# Nanobody variants against a Burkholderiaceae response regulatory domain-containing protein

Target sequence: MPRLEKQLQDQRVMVVEDDYLVALALSSLLEEAGASVVGPISRAQEAVTLIEEGKEHIDAAILDVDLNGEKSYAVADALASRRIRFVFATGYGADAVAQPYRHYPRCQKPFDHQALFRALMAQGN

Starting nanobody, numbered sequentially along the chain: QLQLVESGGGLVQAGGSMRLSCAASRNVESWLLGWHRQAPGKQRELVAKIFLETPKYADSVKGRFTISRDNTKNTVYLQMNSLKVEDTAVYYCAAYNLLTGESYWGQGTQVTVSS

Co-folded model of the target and the binder:
């Protein structure tokens, strides 16, 4: 019974992920849970620009720690400055997260989708 | 290991129809399945995907293409109607398992739409 509950109904969730199939899979998972996807976006600067322009409503984000070999901390800063809740996605081997960013929630890939949904929603609105 | 084998491509006249098949070597019922295409000199792009019972389509193919699957045959299909020259590309099947992170691509099948 692989049906997902509509735990993210009407949420607009940004996906920042540089791996094509991972981004597509995250988008599909979120859509099954009732969310709309903003993105997916593969480059940090593109994500920052979209957040700072403020033209899209974003309820939450999933943010890969590593985007094309670059840390995504500028995206995290942009999200935090707009009070948008987010979860870091980390790869195998538990990518190091710099000390100022370790207080943000994290989920390791491959995702347990229930843990991911709880992390996205547990931060409150 | 998962093997994906595309078939059904070939030459078709504009306005025509074609059905692509992608046979998986084992059960993929819970996997994200999709068709992607790459025209010469262009980036690979999503055409259609299906996760569980929910299909999604690129805007350029909505209303013309239909993705479906037969879980008893471990096969995903792409029905392509009202084909345009712009649909000419190599079409790739892809499968992704959200629980394990496994991903696989087929080798591709050429679709050529002549005017």
């Amino acid at each position: 019974m692989p049906r997902l509950e509509k735990q993210l109904q009407d949420q607009r969730v940004m996906v920042v992920e540089d791996d094509y199939l991972v981004a597509l899979a995250l988008s599909s998972l979120l859509e099954e849970a009732g969310a709309s996807v903003v993105g997916p976006i593969s480059r940090a600067q593109e994500a920052v620009t979209l957040i700072e322009e403020g033209k899209e409503h974003i309820d939450a984000a999933i943010l890969d720690v590593d985007l094309n070999g670059e840390k995504s901390y500028a995206v995290a800063d942009a999200l935090a400055s707009r009070r948008i809740r987010f979860v870091f996605a980390t790869g195998y081997g538990a990518d190091a997260v710099a000390q100022p960013y370790r207080h943000y929630p994290r989920c390791q890939k491959p995702f347990d989708h229930q843990a991911l949904f709880r992390a996205l929603m547990a931060q409150g609105n | 290991q998962l093997q994906l084998v595309e078939s059904g491509g070939g030459l078709v006249q504009a306005g025509g129809s074609m059905r692509l098949s992608c046979a998986a070597s084992r059960n993929v019922e819970s996997w994200l399945l999709g068709w992607h295409r790459q025209a010469p000199g262009k980036q690979r792009e999503l055409v259609a995907k299906i996760f569980l019972e929910t299909p999604k389509y690129a805007d350029s193919v909505k209303g013309r293409f239909t993705i479906s699957r037969d879980n008893t045959k471990n096969t995903v299909y792409l029905q392509m109607n009202s084909l345009k020259v712009e649909d000419t590309a190599v079409y790739y099947c892809a499968a992704y398992n959200l629980l394990t992170g496994e991903s696989y691509w087929g080798q591709g099948t050429q679709v050529t739409v002549s005017s």

None of these binders has been made or assayed; their structures and binding effects are all computed predictions.

## L to A at position 99

The first variant changes L to A at position 99, in CDR3, and predicted affinity rises over the starting design. Both side chains only graze target P110, so the contacts do not explain the gain. A small residue may simply be easier to accommodate here. This variant becomes the baseline.

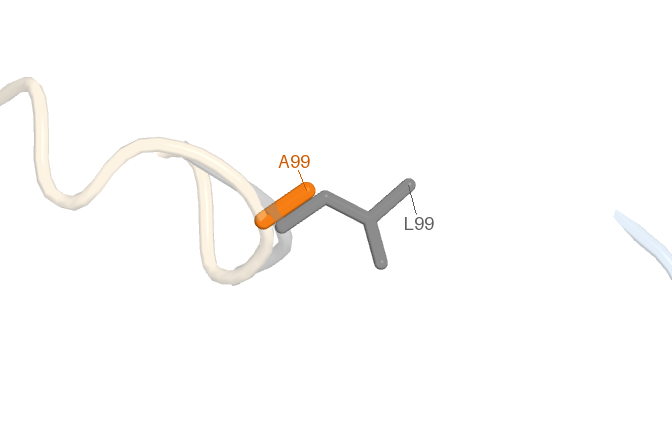
L to A at position 99, with the old side chain gray and the new one orange; target residues, blue in the close-ups, are too distant to appear here. Only one of the repeated predictions is pictured each time, with dashes for its possible hydrogen bonds; the text goes by what most predictions agree on, which may be fewer bonds.

## T to F at position 100

Changing T to F at position 100 in CDR3 is computed to be unfavorable. The ring, like the threonine, makes only marginal contact with target P110. Elsewhere, binder L52 gains contact with target L4, while binder L46 loses a backbone hydrogen bond to target Y20. The added bulk may shift the binder without finding a surface to cover. T100 stays.

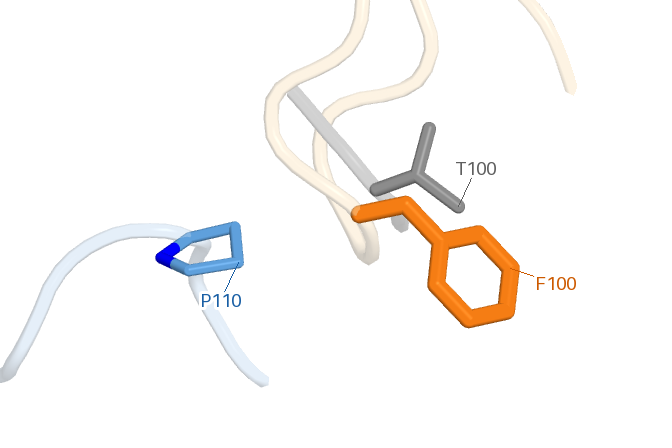
T to F at position 100, beside target P110.

## A to V at position 99

Predicted affinity falls with A to V at position 99. Valine brushes target P110 just as alanine does. Binder E53 gains a salt bridge to target R3, and binder K49 loses contact with target L24. Since both valine and leucine trail alanine, this position appears to prefer a small side chain. The baseline keeps A99.

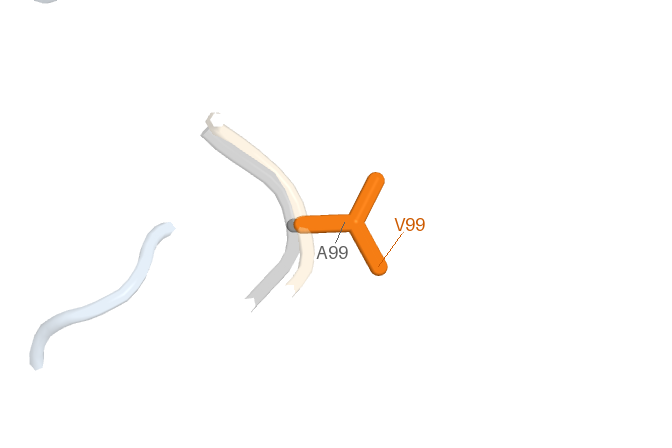
A to V at position 99, with no target residue near enough to draw.

## L to I at position 32

In CDR1, L to I at position 32 is computed to be strongly unfavorable. Leucine lies against L24 and A25 on a target helix, whereas isoleucine meets A25 and S28. Binder K56 also gains packing against target E31. The two isomers are equally large, so shape is the likely issue: branching next to the backbone trades a hydrophobic partner for a polar one. L32 is retained.

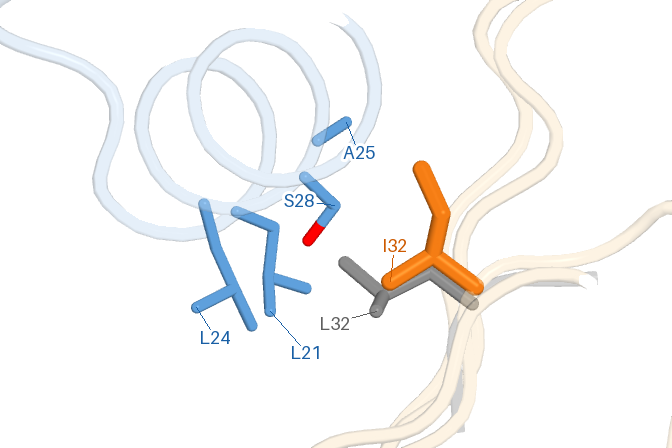
L to I at position 32, with target L21, L24, A25 and S28.

## T to Y at position 100

With T to Y at position 100, predicted affinity falls. Tyrosine engages target P110 no more than threonine does. Binder S103 picks up contact with target L21, but the backbone hydrogen bond between binder L46 and target Y20 disappears, as it does with phenylalanine. Both rings seem to disturb the fit for little local return, and the baseline stands.

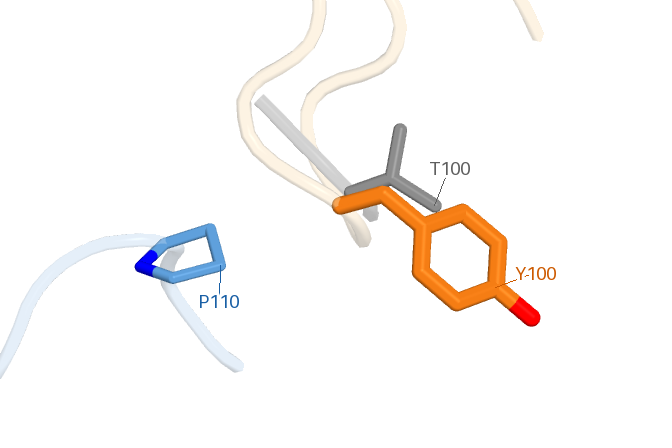
T to Y at position 100, next to target P110.

## K to N at position 49

The change of K to N at position 49, in CDR2, is computed to be unfavorable. Lysine rests against target L24, hydrogen bonds to S28 and forms a salt bridge with E31. The shorter, neutral asparagine hardly reaches S28. The site probably uses both parts of lysine, its hydrocarbon stem and its charged tip, and K49 remains.

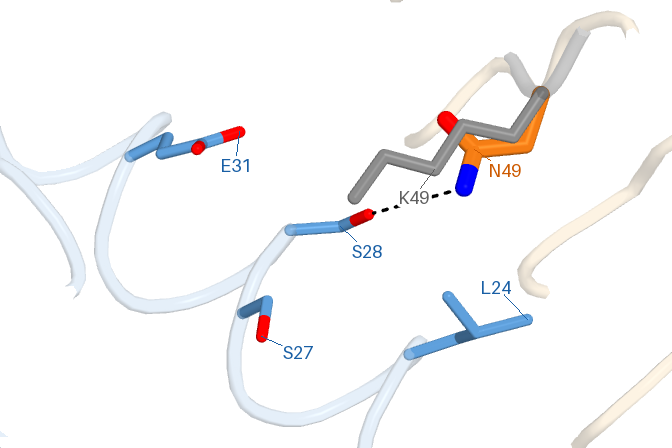
K to N at position 49, with target L24, S27, S28 and E31.

## K to H at position 49

Predicted affinity falls sharply for K to H at position 49. Histidine preserves the hydrogen bond to target S28 but gives up the L24 contact and the E31 salt bridge, while binder L98 gains contact with target F111. Both replacements lack lysine's reach and dependable positive charge, although the contacts do not show why histidine fares worse than asparagine. The baseline keeps lysine.

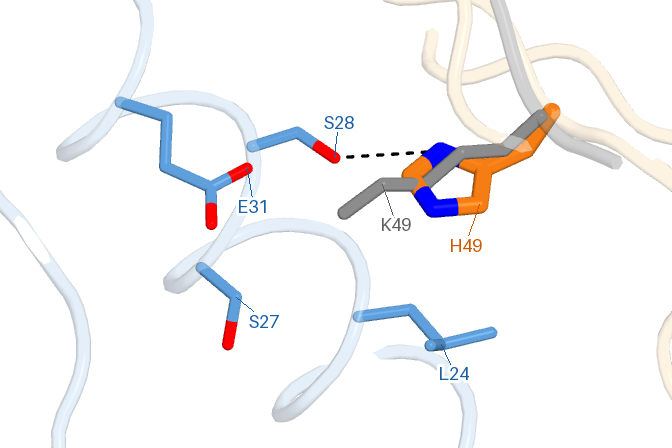
K to H at position 49, facing target L24, S27, S28 and E31.

## G to S at position 101

Changing G to S at position 101 leaves predicted affinity about the same. This CDR3 glycine skims target Y92 and P110, and serine skims K109 and P110. The new hydroxyl finds no steady hydrogen bond to the target, which may be why it adds nothing. The change is not carried forward.

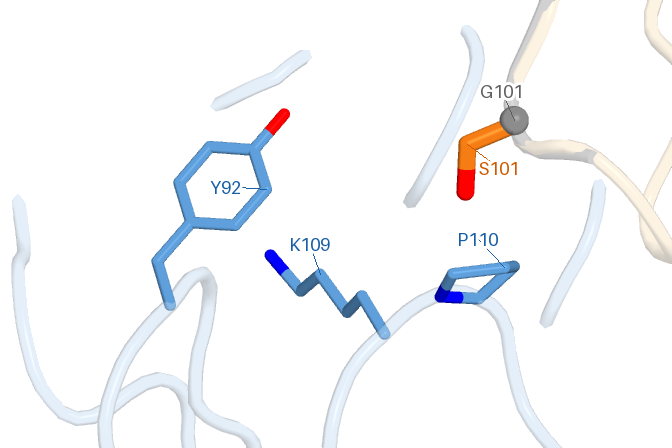
G to S at position 101, near target Y92, K109 and P110.

## T to V at position 54

In CDR2, T to V at position 54 is computed to be unfavorable. Threonine hydrogen bonds to target E32, while valine merely rests against it. Valine has nearly the same shape, with a methyl in place of the hydroxyl, so the comparison points to the value of a donor beside that carboxylate. T54 is kept.

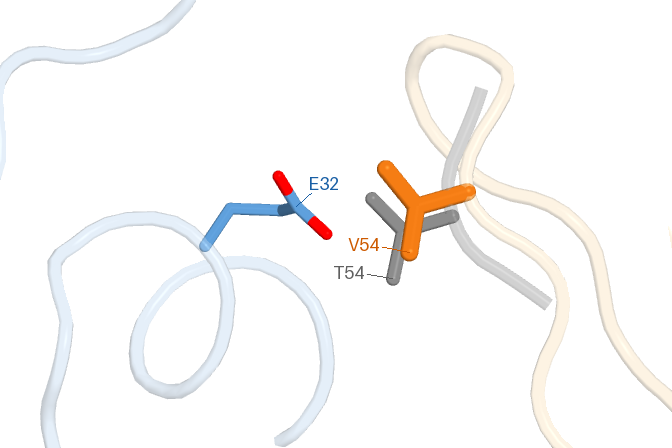
T to V at position 54, beside target E32.

## S to T at position 30

The variant with S to T at position 30 is computed to be roughly neutral. Either CDR1 residue contacts target M1, at the start of the chain. Binder F51 loses its contact with target L29, with no evident net cost. The extra methyl seems to be tolerated, but the baseline retains serine.

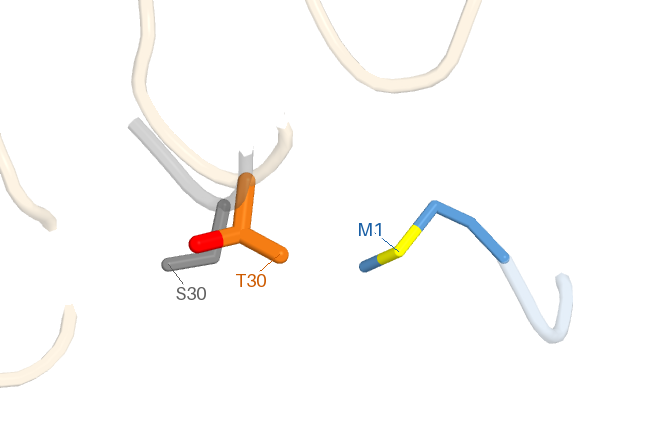
S to T at position 30, alongside target M1.

## E to M at position 29

Predicted affinity holds steady with E to M at position 29 of the binder. The CDR1 glutamate has only a glancing contact with target M1, and methionine has no consistent partner. Removing the charge probably matters little because it is not paired with the target. E29 stays in place.

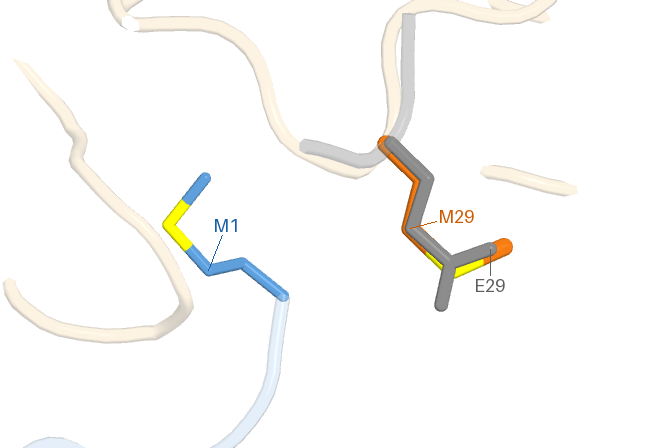
E to M at position 29, with target M1.

## Y to A at position 96

Changing Y to A at position 96, in CDR3, makes predicted affinity rise sharply. Tyrosine contacts target L21, V22 and A25 and hydrogen bonds to target Y92. Alanine keeps only the L21 contact, but the rest of the loop gains: binder L98 reaches target L26, binder A99 forms a backbone-to-backbone hydrogen bond with target F111, and binder S103 hydrogen bonds to target D19.

A plausible reading is that the ring props CDR3 away from the target and alanine lets it settle. A residue with many contacts can still obstruct its neighbors. The backbone hydrogen bond from binder L46 to target Y20 is lost here too, so it appears dispensable. This variant becomes the baseline, carrying A96 and A99.

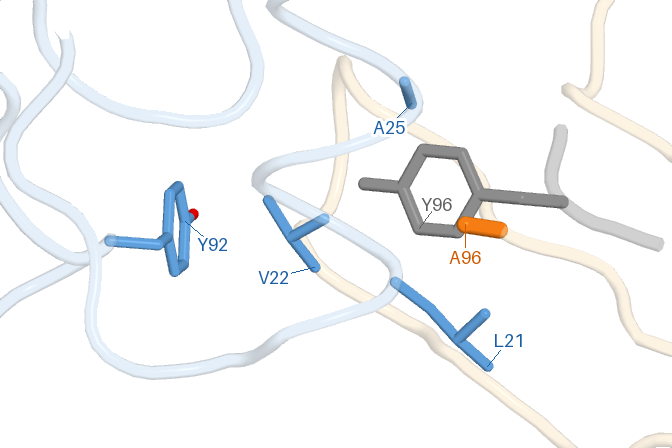
Y to A at position 96, with target L21, V22, A25 and Y92.

## A to L at position 96

At the same site, A to L at position 96 is computed to be strongly unfavorable. Leucine touches target A25 as well as L21, but binder L32 shifts from A25 to S28, and binder F51 loses target S28 and L29. Binder L52 gains contact with target M1. As with tyrosine, bulk here seems to keep other residues from seating properly. Alanine is retained.

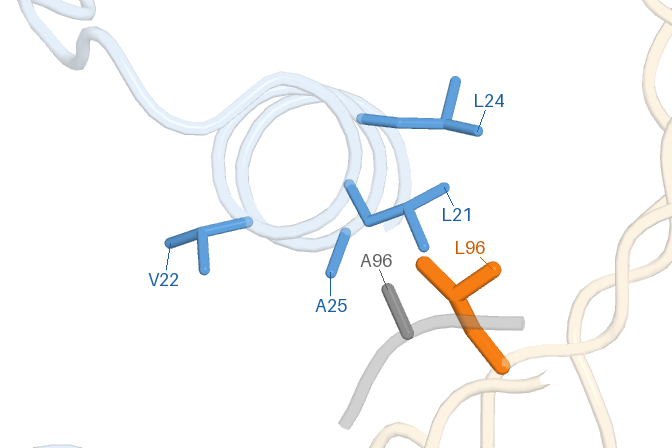
A to L at position 96, with target L21, V22, L24 and A25.

## L to Y at position 98

The change of L to Y at position 98, in CDR3, is computed to be favorable. Tyrosine keeps leucine's contacts with target A25, L26 and L29 and extends to F111 and H113, although binder L46 loses contact with target L24. The longer aromatic side chain probably fills this largely hydrophobic patch more completely. Y98 joins A96 and A99 in the baseline.

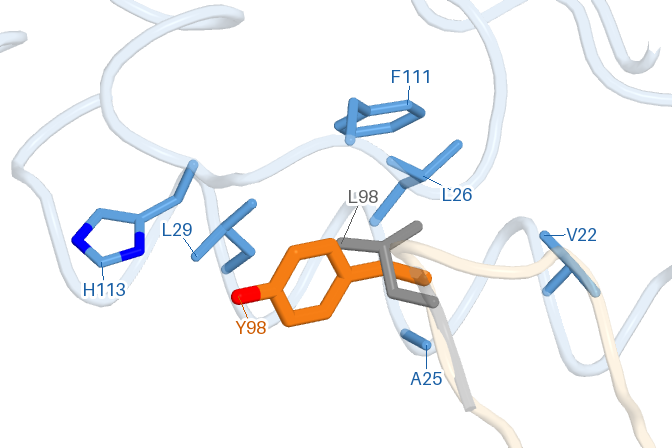
L to Y at position 98, among target V22, A25, L26, L29, F111 and H113.

## Y to K at position 104

With Y to K at position 104, predicted affinity is essentially unchanged. Both residues, at the end of CDR3, make only faint contact with target L21. That a ring can give way to a charged chain suggests this side chain contributes little to the interface. The baseline keeps Y104.

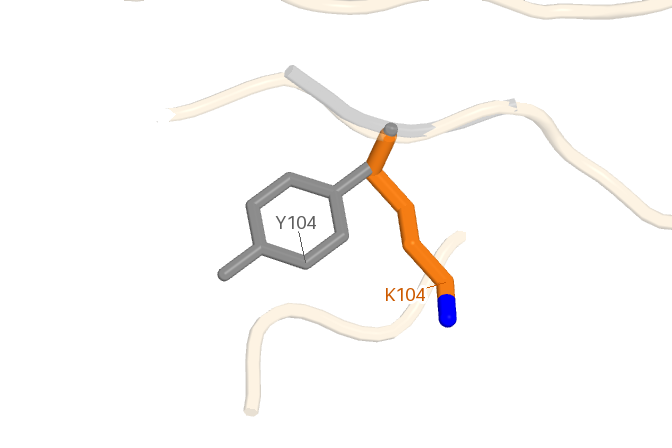
Y to K at position 104, with no target residue close enough to show.

## E to L at position 29

Changing E to L at position 29 of the binder is computed to be neutral. In the current baseline the glutamate lies against target M1, whereas leucine makes no lasting target contact. As with methionine, a hydrophobic replacement finds no partner, and the M1 contact seems to be worth little. The change is not kept.

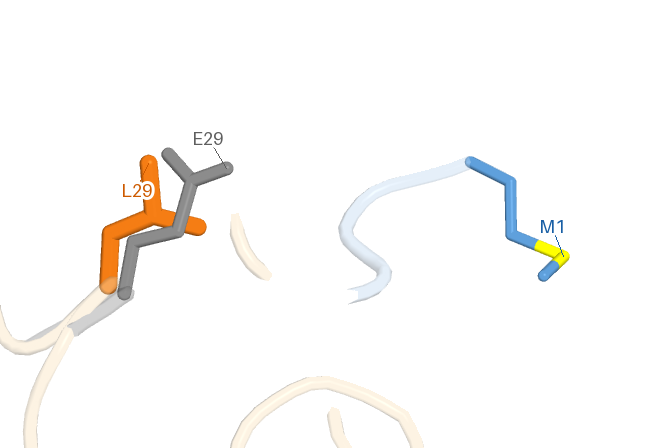
E to L at position 29, near target M1.

## Y to W at position 104

For Y to W at position 104, predicted affinity stays about level. The larger ring remains at the fringe of target L21, as tyrosine does. Three quite different side chains behave alike here, consistent with a peripheral position, and Y104 stays.

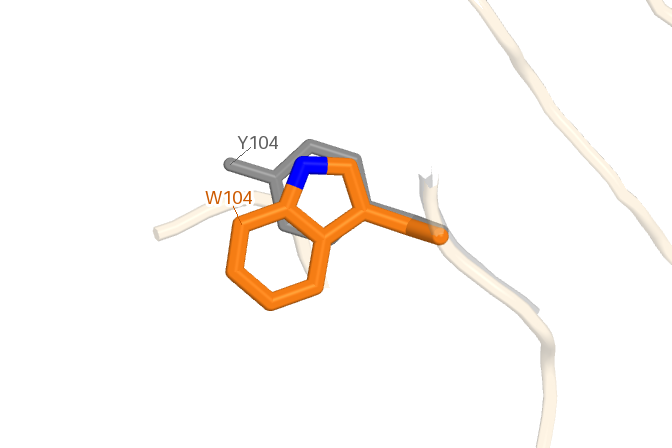
Y to W at position 104, with no target residue within drawing distance.

## The final design and what the predictions favor

The best design overall combines Y to A at position 96, L to Y at position 98 and L to A at position 99. Its predicted affinity is far above that of the start, and its interface is modelled with confidence.

Final sequence: QLQLVESGGGLVQAGGSMRLSCAASRNVESWLLGWHRQAPGKQRELVAKIFLETPKYADSVKGRFTISRDNTKNTVYLQMNSLKVEDTAVYYCAAANYATGESYWGQGTQVTVSS

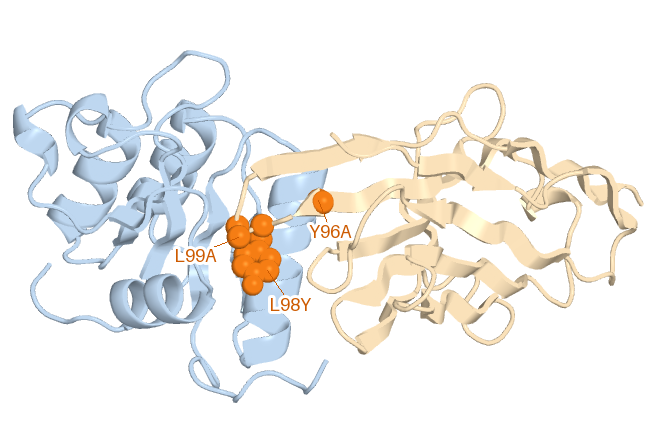
The whole final complex, with the target pale blue, the binder pale orange and the side chains that differ from the start as orange spheres.

The predictions favor a binder that covers the target helix from Y20 to E32 and matches its chemistry along the way. At the hydrophobic end, framework residues H36 and W105 meet target Y20, and binder L32 fits against L24 and A25. Farther along, binder F51 covers target S28, L29 and E32. The acidic end favors a long, positive side chain at binder position 49 for target E31 and a hydrogen bond donor at position 54 for target E32.

In CDR3, the predictions favor alanine at positions 96 and 99, with a tyrosine at 98 reaching toward target F111 and H113. This arrangement accommodates hydrogen bonds to target D19 and the F111 backbone. Binder positions 29, 30, 101 and 104 are indifferent to the changes tried. The features to avoid are bulk at 96 or 99, an aromatic ring at 100, isoleucine at 32, and loss of the lysine at 49 or the hydroxyl at 54.